Researcher: The target is an S1 motif domain-containing protein from Streptosporangiales: MDSDGSAPPARVLPVPGTPVRAVVVGERPWGAVVRLPEYEGMPASIDAAAIDSLSGSPIALPGERPRVGEEVAAVVQQLRQWTGAGRVRLSTRSADLAALRWRCDFCMGETVLSPGGDGVTMEVRAADGPGAHSVIVHRDCLLGALHPDSLERARVPKAGRGG

The starting design is a 76-residue minibinder: SKELQAFKKRVLKEATKLKNELSPSDNKMFRELAKELLKFIKHIIDMKLSDELEFVLDSMIIILKTVKEYKAKHKN

How does it sit?

Modeller: Every structure and binding outcome here is computed, not measured. The binder's second helix lies against target P29, W30, P58, I59 and L61. Its third helix shares much of that nonpolar surface and also reaches target D47, R80, R87 and R89.

Researcher: Take E to D at position 52, V to D at 67 and E to Q at 69. Is that affinity-enhancing, affinity-reducing or affinity-neutral?

Modeller: Strongly reducing, by prediction. Binder E52 had a salt bridge to target R87, V67 touched target I59, and E69 had no steady partner. The candidate cannot be placed reliably. A charge facing nonpolar target I59 is a plausible cause, though not an isolated one.

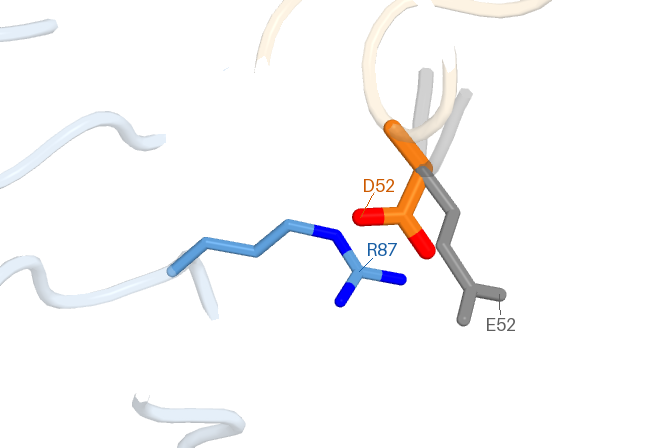
E to D at position 52, overlaid on the earlier pose, with the old side chain gray, the new one orange and target R87 blue. Only one of the repeated predictions is pictured each time, with dashes for its possible hydrogen bonds; the text goes by what most predictions agree on, which may be fewer bonds.

Researcher: Is F to Q at position 40 expected to enhance or reduce affinity?

Modeller: Expected to do neither. Phenylalanine touches target P29 and W30, while glutamine keeps only P29, suggesting the ring adds little overall.

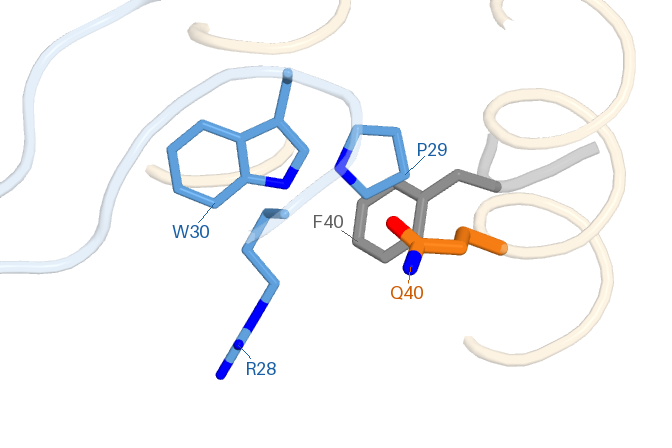
F to Q at position 40, with target R28, P29 and W30.

Researcher: After I to D at position 62, how well does it bind?

Modeller: Probably less well, by prediction. Isoleucine rested against target R89, and with aspartate the pose is uncertain. An acid near arginine sounds attractive, but nonpolar contact may matter more here.

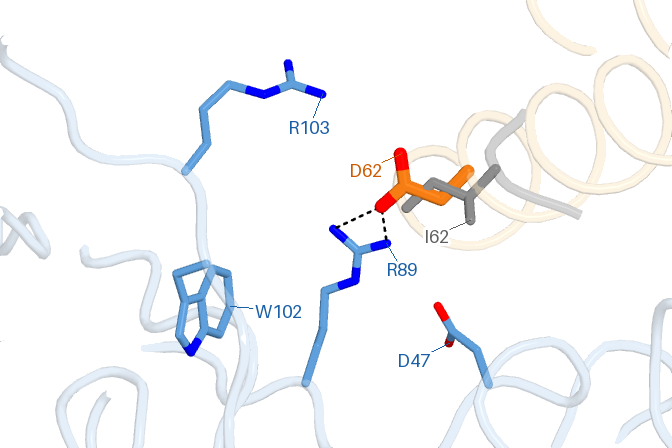
I to D at position 62, with target D47 and R89.

Researcher: Categorise F to M at position 40, E to W at 52 and T to F at 66.

Modeller: Predicted to be strongly affinity-reducing. The old residues met target P29 and W30, R87, and A49, P58 and I59, respectively. No dependable pose emerges, so added bulk and removal of the salt-bridging acid are only suspects.

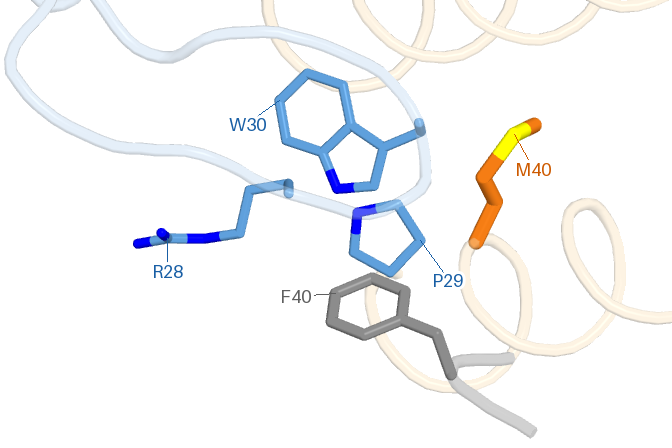
F to M at position 40, overlaid on the earlier pose, with target R28, P29 and W30.

Researcher: Should F to L at position 55 enhance or reduce affinity?

Modeller: It is expected to reduce it. Binder F55 lies across target R80, R87, V88 and R89, with a backbone hydrogen bond to R89. The leucine candidate's placement is unclear. A flat ring may suit these arginines better.

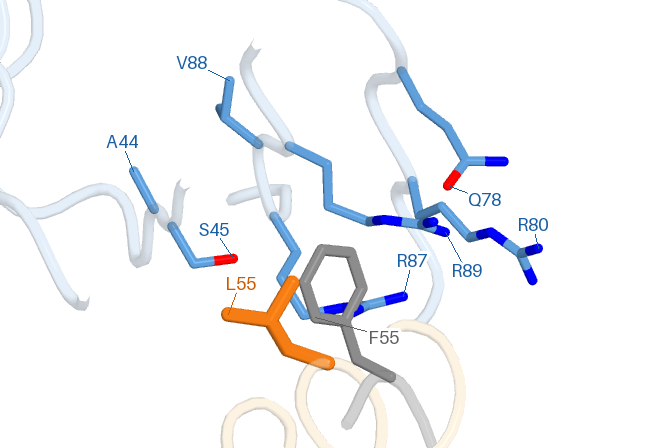
F to L at position 55, with target R80, R87, V88 and R89.

Researcher: How does it bind after M to N at position 47 and E to D at 52?

Modeller: It is predicted to bind about as well as before. Binder position 47, in a loop, has no steady contact either way, and D52 keeps the salt bridge to target R87. Binder D58 gains a bridge to target R89, while D51 loses its hydrogen bond to target T83.

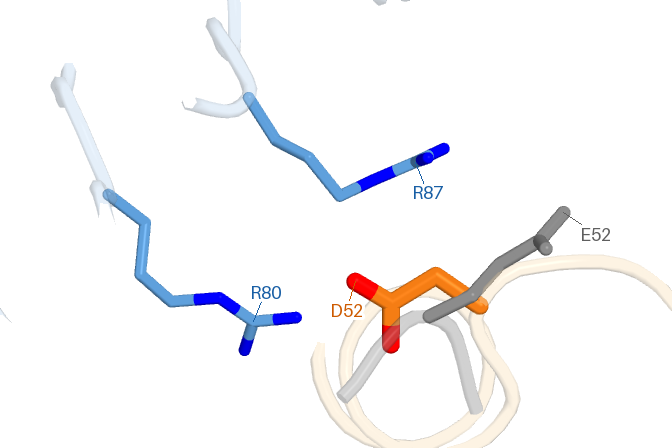
E to D at position 52, with target R80 and R87.

Researcher: How would you categorise E to Q at position 54?

Modeller: Affinity-neutral, as modelled. Glutamate only grazes target R80 and W82, and glutamine settles against W82 without evident benefit.

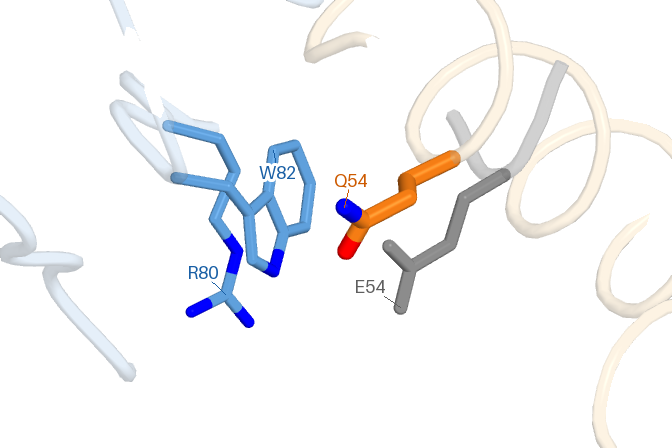
E to Q at position 54, with target R80 and W82.

Researcher: Is F to L at position 40 expected to be enhancing or reducing?

Modeller: Expected to be strongly enhancing, and this candidate becomes the current lead. Leucine keeps target P29 and W30. Binder M29 moves from target L61 to S55, L33 gains target P58 and E36 gains target P62, while F30 leaves P58 and D51 loses its bond to target T83. The smaller nonpolar side chain may let the second helix seat better.

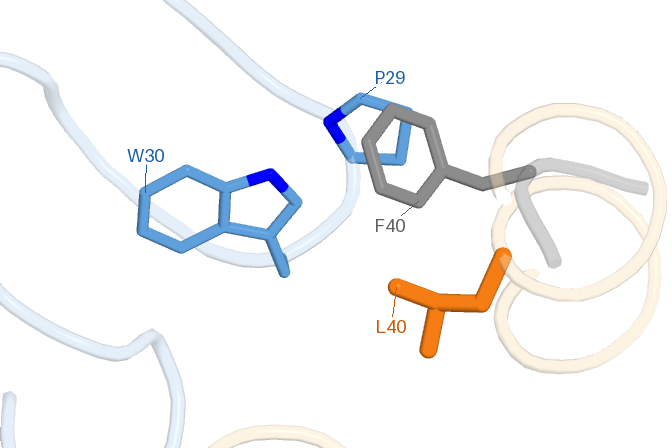
F to L at position 40, the old binder overlaid on the new pose, with target P29 and W30.

Researcher: After S to I at position 59, how well does that lead bind?

Modeller: Probably far less well, as modelled. Serine hydrogen-bonds to target D47 and R89, whereas isoleucine touches target W30 and I59. Binder F55 also loses its backbone bond to R89, and binder I63 leaves W30. In this setting, the new contacts apparently fail to repay those losses.

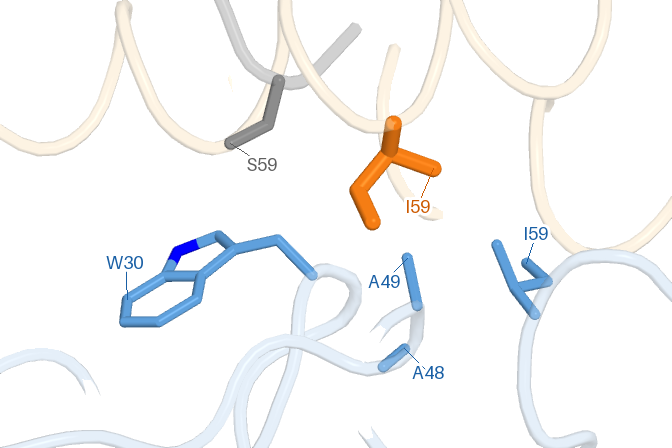
S to I at position 59, the old binder overlaid on the new pose, with target W30 and I59.

Researcher: Categorise F to I at position 55, I to K at 62 and Y to F at 70.

Modeller: Strongly affinity-reducing, in the prediction. Binder position 55 keeps target R87 but loses W30 and R89. Position 62, previously skimming target D47 and A49, now puts positive charge near R89. Position 70 retains target P58. Lost contact and repulsion could both contribute.

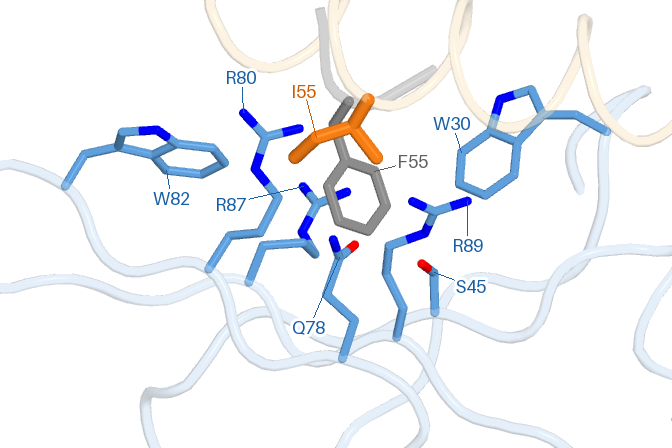
F to I at position 55, with target W30, R87 and R89.

Researcher: Would L to I at position 40 with T to A at 66 enhance or reduce affinity?

Modeller: The pair is expected to enhance it, and both edits join the current lead. Binder I40 still meets target P29 and W30, A66 has a lighter touch on target P58 than threonine, and E52 gains contact with target R87. Neither edit can be credited alone.

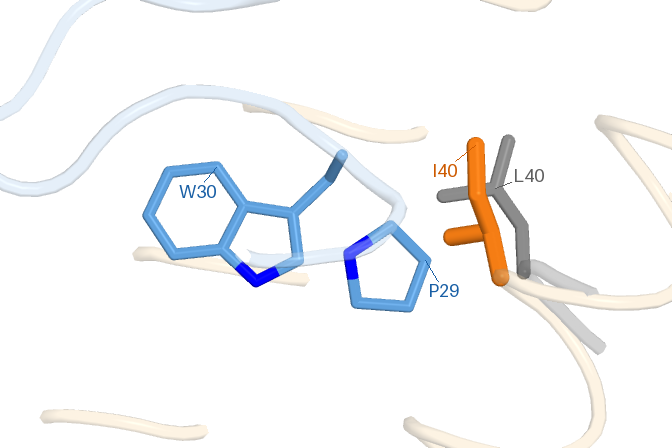
L to I at position 40, with target P29 and W30.

Researcher: How is binding after K to E at position 39 and E to R at 54?

Modeller: Predicted to be weaker. Binder position 39 loses target P29, and 54 trades a faint contact with target R80 for W82. The pose shifts, taking binder L33 off target P58 and E36 off target P62, which may explain the decline.

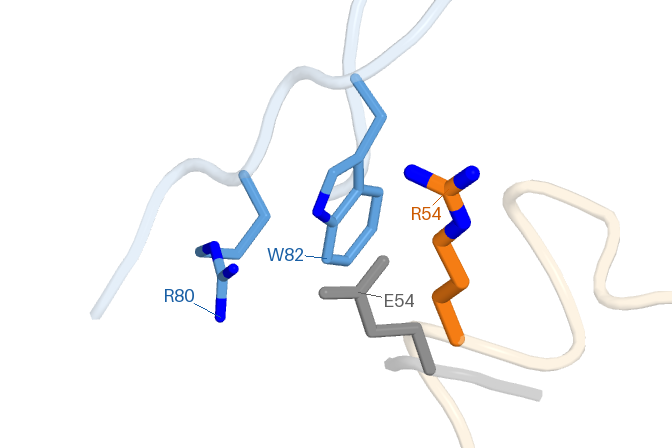
E to R at position 54, with target R80 and W82.

Researcher: Which category fits I to E at position 61?

Modeller: Predicted affinity-neutral. Neither side chain makes steady contact with the target.

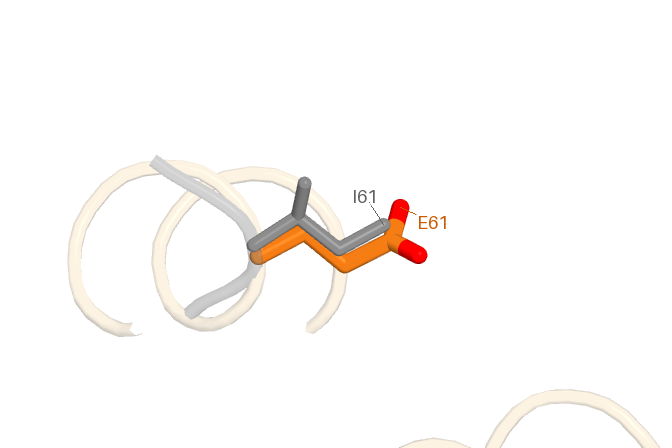
I to E at position 61, with no target residue close enough to draw.

Researcher: Is I to E at position 63 expected to be enhancing or reducing?

Modeller: Expected to be neither. Glutamate keeps target W30 and I59 and hydrogen-bonds to the backbone of target A48 and A49. Those bonds may offset its closeness to the like charge of target D47.

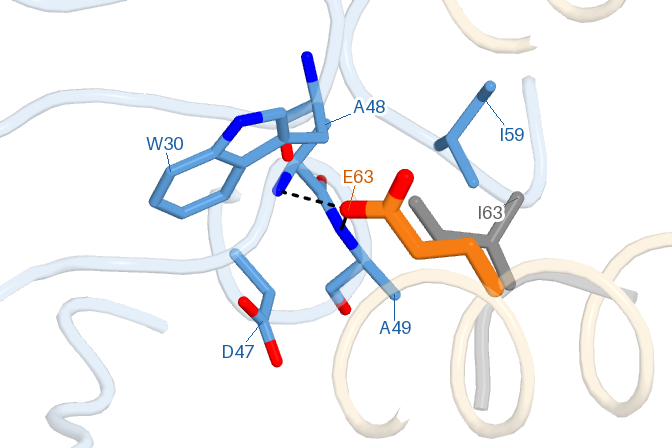
I to E at position 63, with target W30, D47, A48, A49 and I59.

Researcher: And how well does it bind after I to V at position 63?

Modeller: Far less well, according to the prediction. Valine still touches target W30 and I59, but binder M29, L33 and E36 lose target S57, P58 and P62, respectively, as other contacts form. Since glutamate is tolerated, side-chain reach may be what matters.

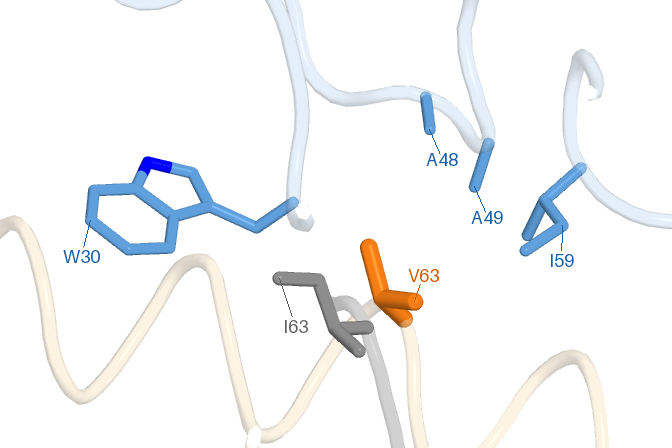
I to V at position 63, the old binder overlaid on the new pose, with target W30 and I59.

Researcher: Categorise I to W at position 40 with E to D at 54.

Modeller: Affinity-reducing, as computed. Tryptophan keeps target P29 and W30 and adds a hydrogen bond to the P29 backbone. Aspartate turns a glancing contact with target R80 into a salt bridge and meets W82. These gains do not explain the result.

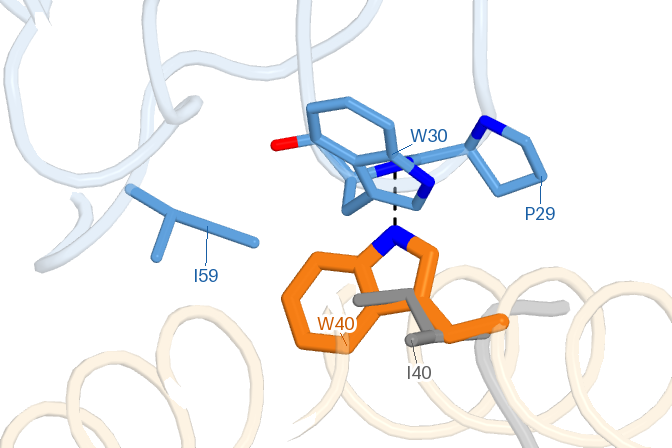
I to W at position 40, with target P29, W30 and I59.

Researcher: Are E to R at position 54, S to I at 59 and I to E at 61 together enhancing or reducing?

Modeller: Expected to be enhancing, and all three enter the current lead. Binder R54 leans on target W82, where glutamate only brushed R80. Binder I59 exchanges serine's hydrogen bonds for contact with target W30 and D47, and E61 has no steady partner. Binder D51 gains hydrogen bonds to target T83, while F55 loses its bond to target R89. Each edit appeared earlier in a neutral or poorer candidate, so the benefit seems to depend on context.

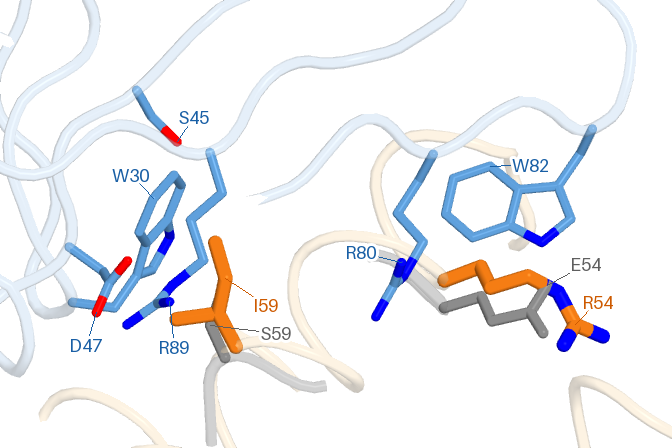
S to I at position 59 and E to R at 54, with target W30, D47, R80, W82 and R89.

Researcher: After H to F at position 43, D to W at 51 and F to S at 55, how well does it bind?

Modeller: It is predicted to bind far less well than the current lead. Binder position 43 keeps target P29 and adds R28 and W30. Position 51 gives up target W82 and its hydrogen bonds to T83, meeting W30 and R87 instead. At 55, serine touches only target W30, where phenylalanine spanned R80, W82, R87, V88 and R89. The pose shifts, and binder I40 leaves target W30. Losing the ring and those hydrogen bonds may outweigh the new contacts, though the three edits cannot be separated.

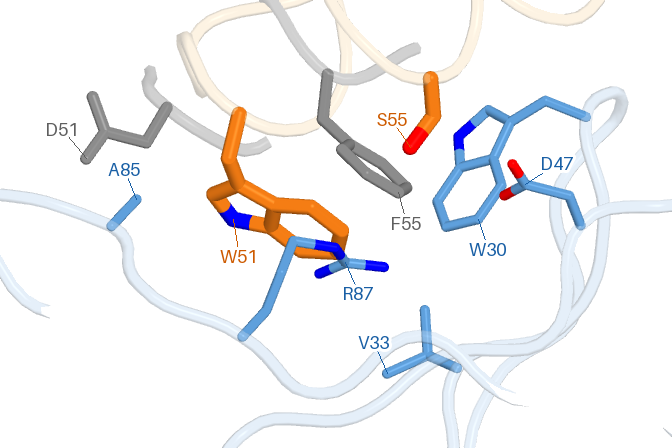
F to S at position 55 and D to W at 51, the old binder overlaid on the new pose, with target W30, D47 and R87.

Researcher: Which design comes out best overall?

Modeller: The current lead, predicted to bind far better than the start, with a confidently modelled interface. It carries I40, R54, I59, E61 and A66: SKELQAFKKRVLKEATKLKNELSPSDNKMFRELAKELLKIIKHIIDMKLSDELRFVLDIMEIILKAVKEYKAKHKN

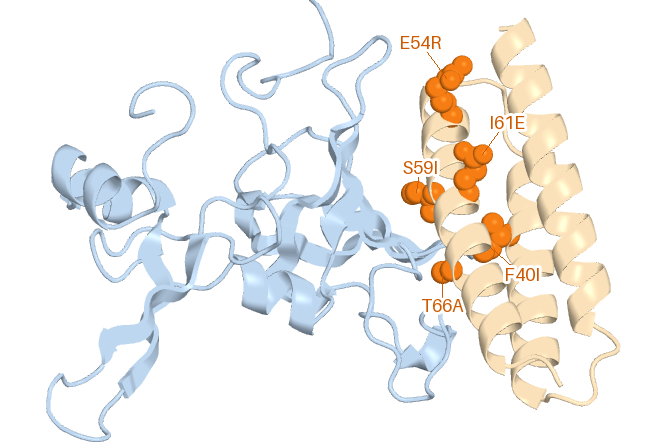
The final complex, with the target pale blue, the binder pale orange and side chains that differ from the start as orange spheres.

Researcher: What does this target want from a binder?

Modeller: The predictions favor a medium-sized aliphatic side chain at binder position 40, against target P29 and W30, with leucine giving the clearest single gain. They favor phenylalanine at 55 across the target's arginines, isoleucine at 62 beside target R89, and more reach than valine at 63. In the best design, binder L33 and Y70 cover target P58, while the binder's acidic E36, D51 and D58 pair with target R65, T83 and R80, respectively. Position 61 tolerates charge.

They disfavor leucine at 55, aspartate at 62 and valine at 63. Tryptophan at 40 or 51, isoleucine or serine at 55, lysine at 62, phenylalanine at 66 and aspartate at 67 are suspect, though seen only in combinations. Isoleucine at binder position 59 is favored only alongside the other retained edits, so serine's hydrogen bonds there should be traded away with care.